Shaping a nanobody against a CarD family regulator

A tyrosine stands on one of the helices of our target, a CarD family transcriptional regulator from Neglectibacter timonensis, offering both an aromatic ring and a hydroxyl group to a binder. Nothing here has been tested at the bench: the structures and all effects on binding are a model's predictions.

Target sequence: MFQLGEHVMHPQQGVCKITDRITMDAREYYVLSPLSDHKLKLYIPILSSKKIGVRVLASEAELRSLYQEAEQADTPWIADRNARFRLYDESVQNGDLLEILKLSKMLHARRKEKLLTGRDKSFLDCVSRCTLSEFNFVCSGIS

Starting nanobody: QVQLVESGGGLVQPGRSLRLSCAASGYTVSAVEMAWYRQAPGKQRELVASIKRDGSTNYADSVKGRFTISRDNGKNTVYLQMNSLKPEDTAVYYCNVAGTFYWGQGTQVTVSS

Folding the sequences together gives this model.
């Protein structure tokens, strides 16, 4: 169970703060406020929060290790579009942060070469924003 | 999309100056630690300078007093002012979001007489 004021990771919105816990129509919800947009409120059923992909933030040690592992990994371009898109879906569905980082690295390298499709750009935009949000919040702790 | 584009490299004589720019998009440069690295032929990439979120800076010993890292948050750009250039400063210079795999493409700096 997450507490009021705790920061959590939302798979689409990045780092969020839990601002309230409410009951609507006999169901309990977390109210999340993304750090990226204070005006947005997300109502997440507490019983479904894990299934939706809401999670605790990774530790600084874990994030630094994962980014280093992704940096050292060989991330060759995957030319088969269907194989690439399947990996995008699977990485997010499985919550596989290392795989998400490796795919982000692959796509970032190709973005400079201007080979990305619209689906590649959409995936990169979403996951890079969310993963950088987490890294900056957790690892860049200075007032 | 996260993007870093370096510019300002070139061929210069020893003792001259260059200013490198790193134009960033897809994130805010003041929200992260930004770094300049360089890599000379046959050498490992080395940290040159970094600027933390709070504005504090760090420099490699070989460039202290000659190089200055700074940022312009209005332009979302990080700079490396390189004064009193020496032949040993010859390298490709890279902008990087520190601790991540987000690198620019690099800009060549060549210092020769």
């Amino acid at each position: 169970m997450f507490q009021l004021g705790e920061h959590v990771m939302h798979p689409q919105q990045g780092v969020c703060k839990i601002t309230d816990r409410i009951t609507m129509d006999a169901r309990e919800y977390y109210v999340l406020s993304p750090l990226s947009d204070h005006k947005l409120k997300l109502y997440i059923p507490i019983l479904s929060s894990k299934k939706i992909g809401v999670r605790v933030l990774a530790s600084e040690a874990e994030l630094r290790s994962l980014y280093q592992e992704a940096e050292q990994a060989d991330t060759p371009w995957i030319a088969d579009r269907n194989a690439r898109f399947r990996l995008y879906d699977e990485s997010v569905q499985n919550g596989d942060l290392l795989e998400i980082l490796k795919l982000s690295k692959m796509l970032h390298a190709r973005r400079k070469e201007k080979l990305l499709t619209g689906r590649d750009k959409s995936f990169l935009d979403c996951v890079s924003r969310c993963t950088l949000s987490e890294f900056n919040f957790v690892c860049s702790g200075i007032s | 999309q996260v993007q870093l584009v370096e510019s300002g490299g070139g061929l210069v004589q020893p003792g001259r100056s260059l200013r490198l720019s790193c134009a960033a998009s897809g994130y805010t440069v003041s929200a992260v630690e930004m770094a300049w690295y360089r890599q000379a032929p046959g050498k490992q990439r080395e940290l040159v300078a970094s600027i933390k979120r709070d504005g504090s800076t760090n420099y490699a010993d070989s460039v202290k007093g000659r190089f200055t890292i700074s940022r312009d948050n209005g332009k979302n750009t990080v700079y490396l002012q390189m004064n009193s250039l020496k032949p040993e400063d010859t390298a490709v210079y890279y902008c990087n979001v520190a601790g991540t795999f987000y690198w620019g493409q690099g800009t060549q700096v060549t210092v020769s007489s």

Numbering runs sequentially along each chain, without an antibody scheme. The tyrosine is the target's Y67, and the binder's CDR3 loop initially meets it through T100 and F101. Every replacement is made in the binder, on the best design so far.

1. Problem: Binder R53, in CDR2, lies against target S140 and hydrogen-bonds to its backbone. What does R53L do? Solution: The replacement is predicted to be tolerated, with no real gain, and is not kept. Leucine touches target S140 and I142, so nonpolar contact may offset the lost hydrogen bond.

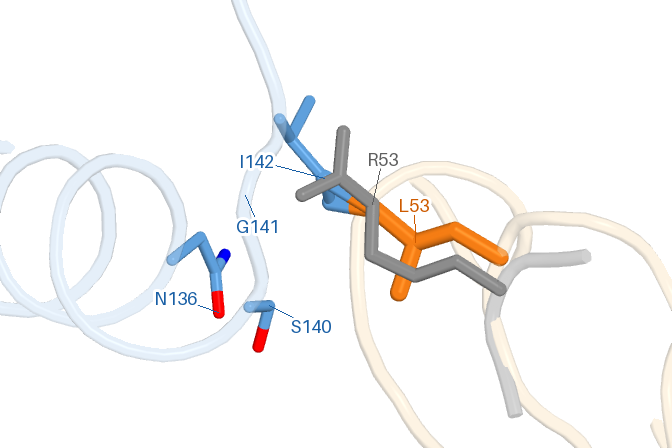
R53L beside target N136, S140 and I142, with the old side chain gray, the new one orange and target residues blue. Only one of the repeated predictions is pictured each time, with dashes for its possible hydrogen bonds; the text counts only contacts that most of the models share.

2. Problem: In CDR3, F101 contacts target Y67, A70, L101, S104 and K105, while Y102 contacts H108, S128 and L132. What if F101H and Y102T accompany R53L? Solution: The combination is predicted to be severely damaging, and the starting design stays. No reliable pose emerges. A polar histidine may suit the phenylalanine's largely hydrophobic seat poorly, but its share cannot be separated here.

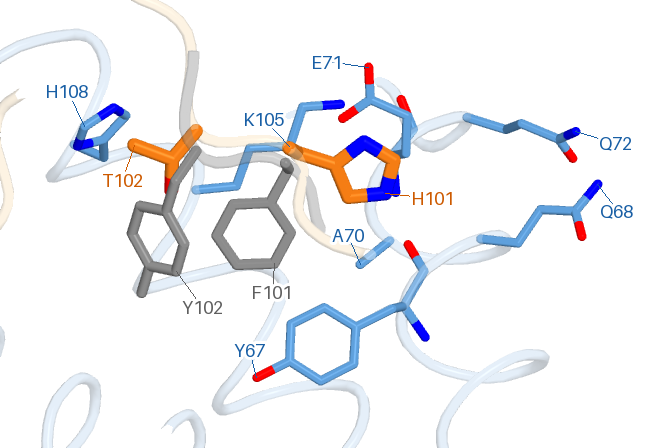
F101H and Y102T, laid onto the earlier pose, near target Y67, A70, K105 and H108.

3. Problem: Binder T100 rests against target Y67 and F135. How does T100Q fare? Solution: The modelled interaction gets weaker, so threonine remains. The binder cannot be placed with confidence, perhaps because a long polar side chain is a poor match for these aromatic rings.

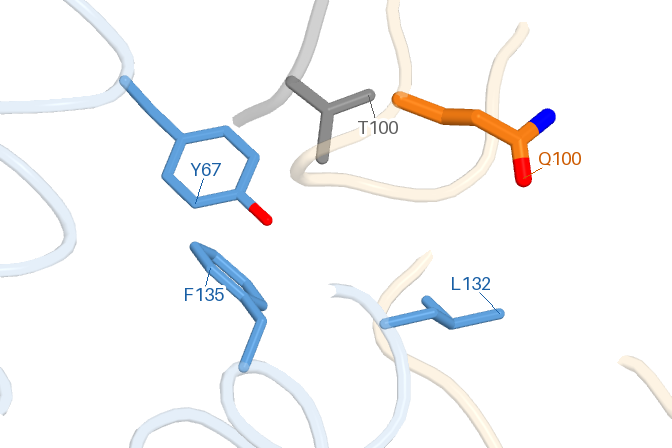
T100Q with target Y67, L132 and F135.

4. Problem: D54, in CDR2, only grazes target I142. What follows from D54V? Solution: The modelled interaction is essentially unchanged, and the replacement is set aside. Valine finds no lasting contact with the target, suggesting that this position contributes little in this pose.

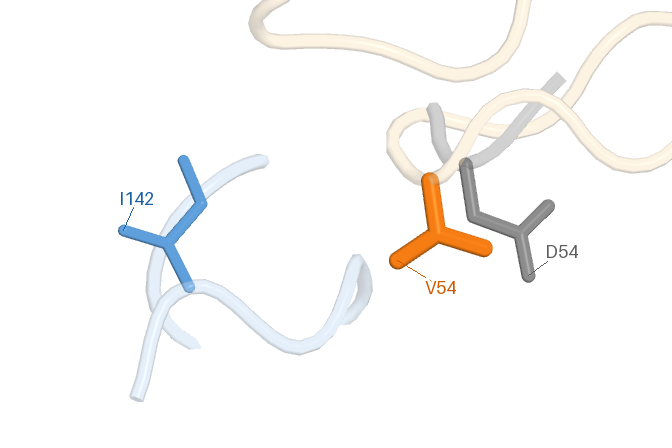
D54V next to target I142.

5. Problem: A98, in CDR3, just brushes target F135. What happens with A98M? Solution: The modelled interaction gets much stronger, making this the best design so far. Methionine settles against F135 and the pose shifts. Binder E33 now touches F135 and forms a salt bridge with target R64, and binder K52 pairs with target E60, while binder Q1 and V32 give up contacts. The longer hydrophobic side chain probably favors a seating in which these opposite charges meet.

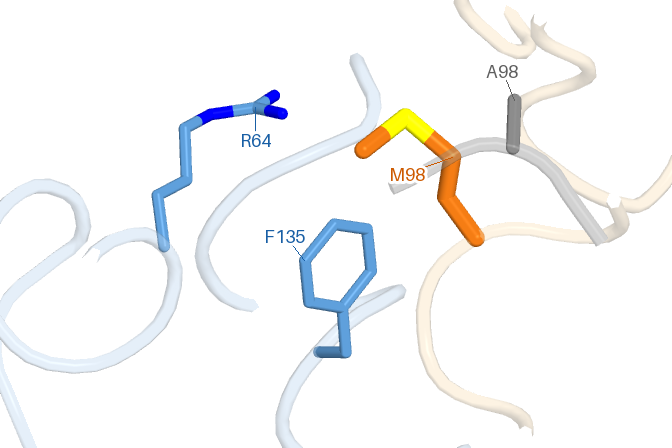
A98M with target R64 and F135.

6. Problem: In the shifted pose, binder Y102 leans on target H108 and hydrogen-bonds to R111. What does Y102T do alone? Solution: It is predicted to be advantageous and joins A98M in the best design so far. Threonine scarcely reaches H108, so the contacts do not explain the gain. A replacement can evidently belong to a losing combination, as in design 2, yet help in another setting.

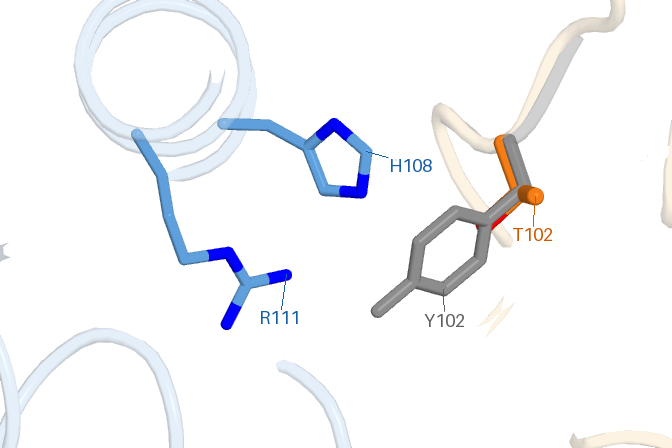
Y102T near target H108 and R111.

7. Problem: Binder T100 now lies against target L132. What is the effect of T100S? Solution: The modelled interaction gets far weaker, and serine is dropped. Its backbone hydrogen-bonds to target Y67, but binder G99 loses its own bond there and the L132 contact disappears. Threonine's methyl group probably supplies useful nonpolar contact.

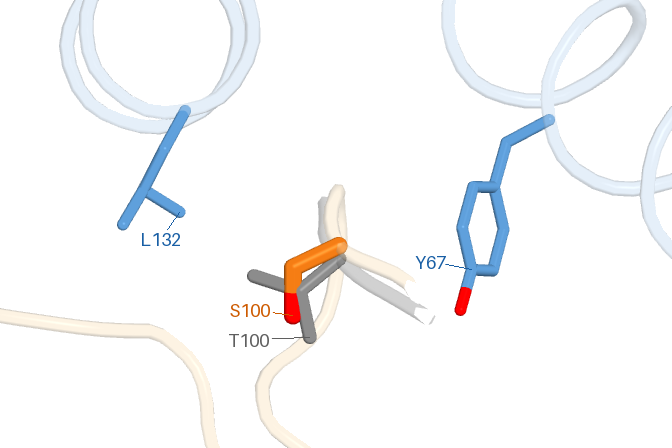
T100S with target Y67 and L132.

8. Problem: E33, in CDR1, pairs with target R64 and touches F135. Binder R53 bonds to the backbone of target N136 and touches S140 and I142, while binder T102 skims H108. What about E33P, R53F and T102I together? Solution: This design is predicted to be highly damaging and is discarded. It yields no dependable pose. Proline removes a salt bridge and constrains the backbone, a plausible cause, although the other replacements may contribute.

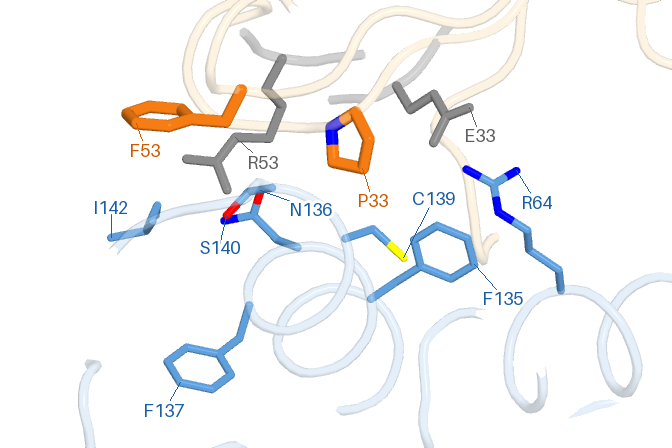
E33P and R53F near target R64, F135, N136, S140 and I142.

9. Problem: K52, in CDR2, pairs with target E60, touches S140 and sits near the like charge of R64. Binder R53 and T102 are as before. How do K52H, R53W and T102S fare? Solution: The modelled interaction weakens sharply, and none is kept. The binder's placement becomes uncertain. A shorter, mostly neutral histidine is unlikely to sustain the salt bridge, though tryptophan's bulk could also matter.

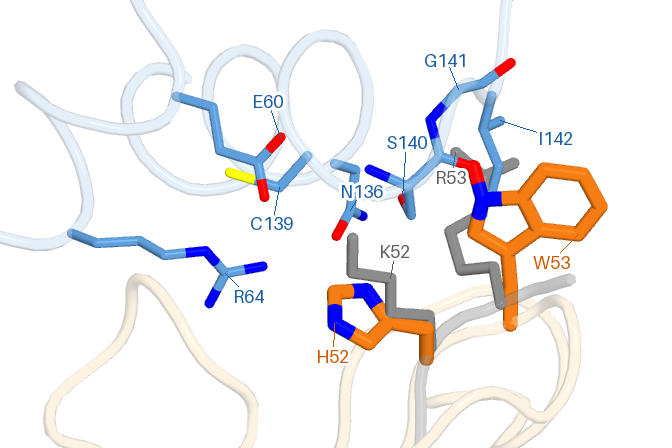
K52H and R53W near target E60, R64, N136 and S140.

10. Problem: G99, in CDR3, hydrogen-bonds through its backbone to target Y67. What does G99A bring? Solution: It is predicted to be damaging, so glycine stays. Alanine preserves the bond and adds contact with target Y67 and F135, which leaves the decline unexplained by the contacts.

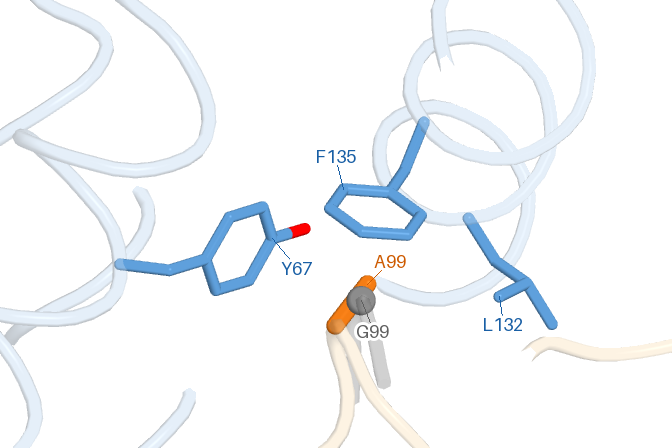
G99A with target Y67, L132 and F135.

11. Problem: Binder F101 sits among target Y67, A70, L101, S104, K105 and H108, with a backbone hydrogen bond to the last. What happens with F101V? Solution: The modelled interaction gets weaker, and phenylalanine is retained. Valine reaches only S104, K105 and H108, and the hydrogen bond goes. It seems too small to span this recess between helices.

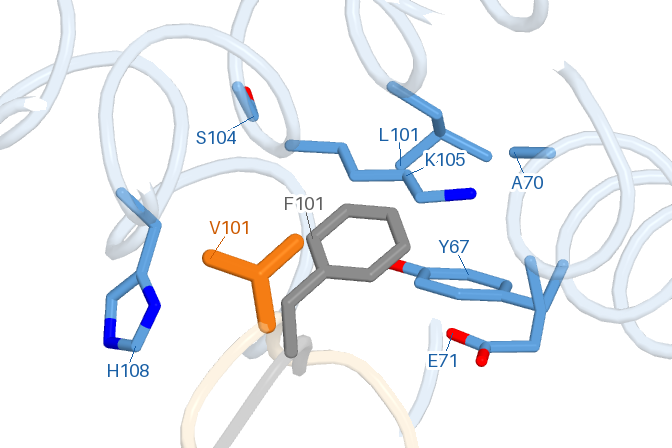
F101V among target Y67, A70, L101, S104, K105 and H108.

12. Problem: Return to binder G99 and its backbone bond to target Y67. What does G99D do? Solution: Aspartate is predicted to be severely damaging and is not adopted. No convincing pose is found. Burying a negative charge near target Y67, L132 and F135 would probably cost much of its hydration with little in return.

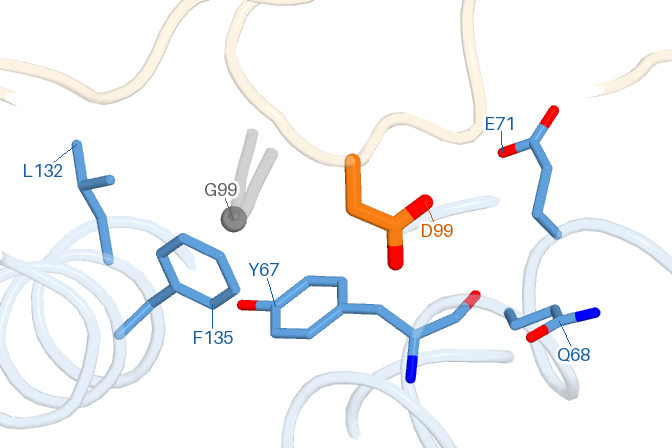
G99D, laid onto the earlier pose, near target Y67, E71, L132 and F135.

13. Problem: Binder K52 attracts target E60 but lies close to the positive R64. How does K52L come out? Solution: The modelled interaction weakens, so lysine remains. Leucine still touches target S140 but cannot form a salt bridge. The attraction to E60 apparently outweighs any repulsion from R64.

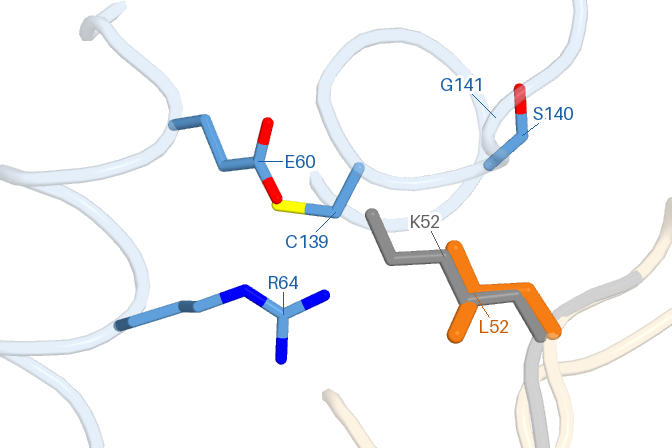
K52L with target E60, R64 and S140.

14. Problem: V32, in CDR1, makes only glancing contact with target N136. What follows from V32P? Solution: The replacement is predicted to be strongly damaging and is left behind. Proline grazes target L132 and N136, and binder V29 gains contact with both. However, binder E33 leaves target F135, R53 loses its bond to N136, and W103 no longer rests on E71. Proline may reshape the loop enough to unsettle the wider interface.

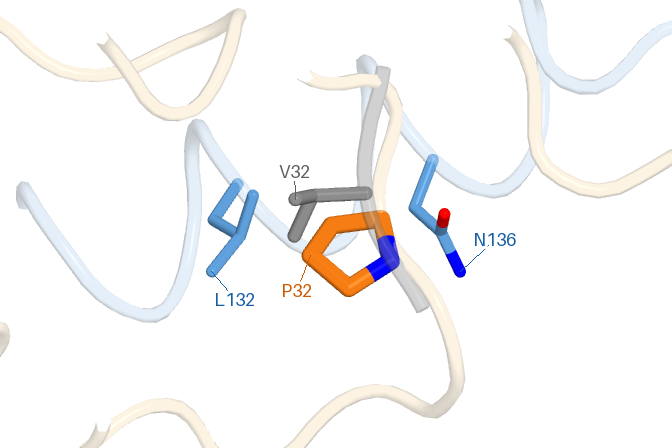
V32P beside target L132 and N136.

15. Problem: Binder D54 now touches target G141 and I142, F101 fills its recess beside target Y67, and T102 skims H108. What do D54N, F101Y and T102K do together? Solution: The modelled interaction gets much weaker, and the best design so far stands. Tyrosine hydrogen-bonds to the backbone of target Y67 and touches E71, but loses A70, S104 and the bond to H108. Asparagine only brushes target S140, and lysine finds no stable partner. The added hydroxyl may displace the ring, though no single replacement can be blamed.

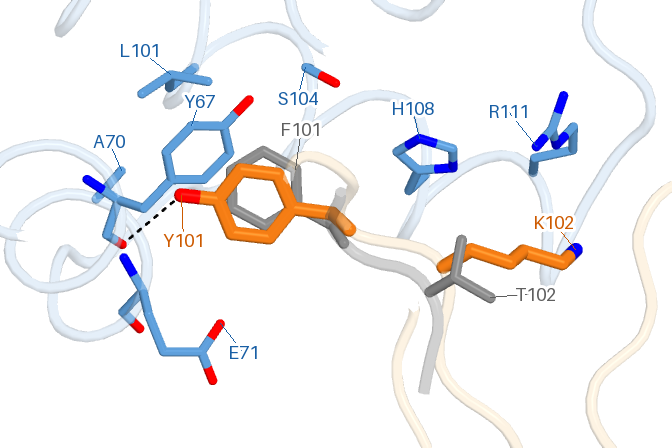
F101Y and T102K near target Y67, E71, L101, H108 and R111.

16. Problem: Binder R53 lies along target N136, S140 and I142, G99 bonds to Y67, and T100 touches L132. What comes of R53Q, G99F and T100L? Solution: Together they are predicted to be advantageous, and all enter the best design so far. F99 nestles among target L63, Y67, L101, T131 and F135. L100 keeps the L132 contact and takes over the backbone bond to Y67, while Q53 hydrogen-bonds to N136. Binder K52 gains a bond to the backbone of target C139, and binder N96 and M98 engage Y67. Filling a hydrophobic pocket is a likely explanation, but no replacement is tested alone.

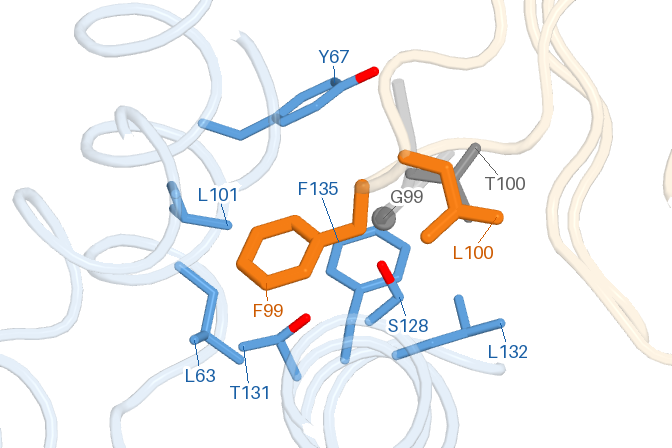
G99F and T100L among target L63, Y67, L101, T131, L132 and F135.

17. Problem: Binder K52 now holds both target E60 and the backbone of C139. What does K52L do in this setting? Solution: The modelled interaction becomes far weaker, and lysine stays again. No trustworthy pose remains. Leucine can make neither polar link, which may explain why the penalty exceeds that in design 13.

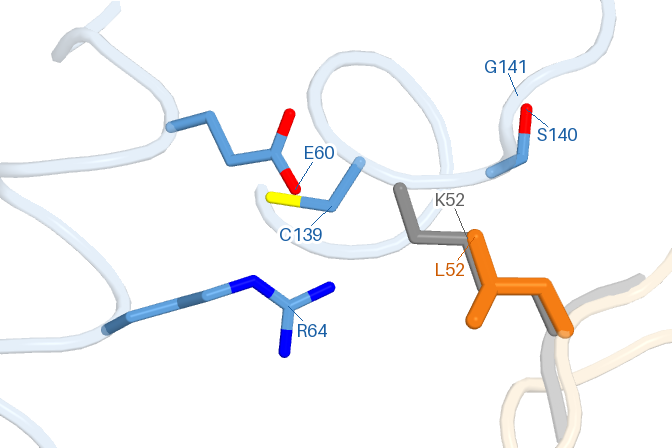
K52L, laid onto the earlier pose, near target E60, R64, C139 and S140.

18. Problem: Binder F99 is surrounded by target L63, Y67, L101, T131 and F135. What is the effect of F99Y? Solution: Tyrosine is predicted to be highly damaging and is not kept. The model cannot settle on a pose. The pocket probably lacks either room or a hydrogen-bond partner for the hydroxyl.

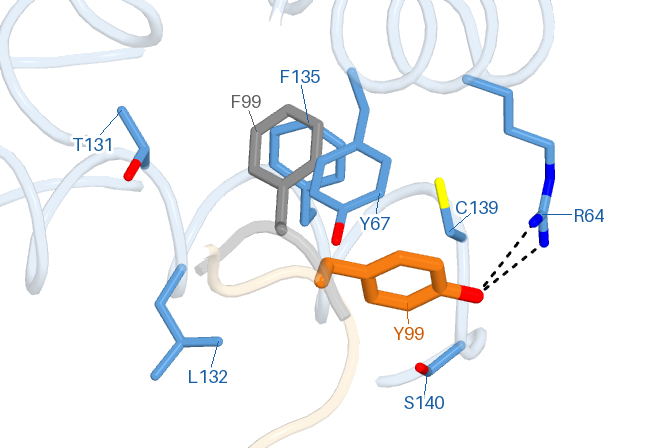
F99Y near target Y67, T131, L132 and F135.

The overall best is design 16, carrying R53Q, A98M, G99F, T100L and Y102T. It is predicted to bind far better than the starting nanobody, with a confidently modelled interface.

Final sequence: QVQLVESGGGLVQPGRSLRLSCAASGYTVSAVEMAWYRQAPGKQRELVASIKQDGSTNYADSVKGRFTISRDNGKNTVYLQMNSLKPEDTAVYYCNVMFLFTWGQGTQVTVSS

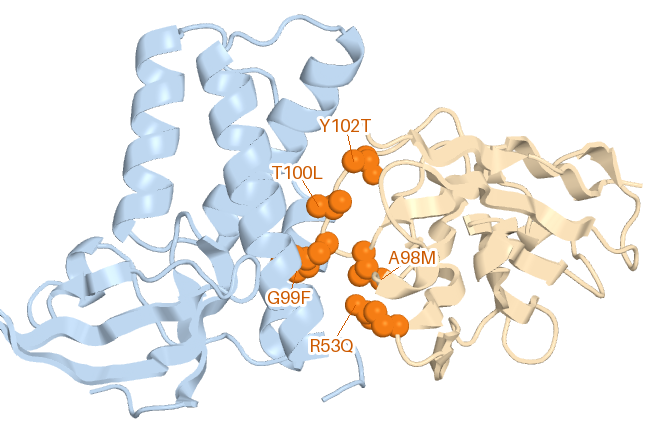
The final complex, with the target pale blue, the binder pale orange and side chains that differ from the start as orange spheres.

What does this target want? The predictions favor a hydrophobic CDR3 gathered around target Y67: methionine at binder position 98 against target F135, phenylalanine at 99 in the neighboring pocket, leucine at 100 against target L132, and phenylalanine at 101 reaching target A70 and L101. The support for F99 and L100 comes from a design that also carries Q53. At 102, threonine is preferred to tyrosine despite making little contact.

Around this core, the predictions favor complementary charges, with binder K52 facing target E60 and binder E33 facing target R64. In the framework, R45 and W103 meet target E71. They disfavor removing the charge at 52, proline at 32, alanine, aspartate or tyrosine at 99, serine or glutamine at 100, and shrinking the ring at 101 to valine.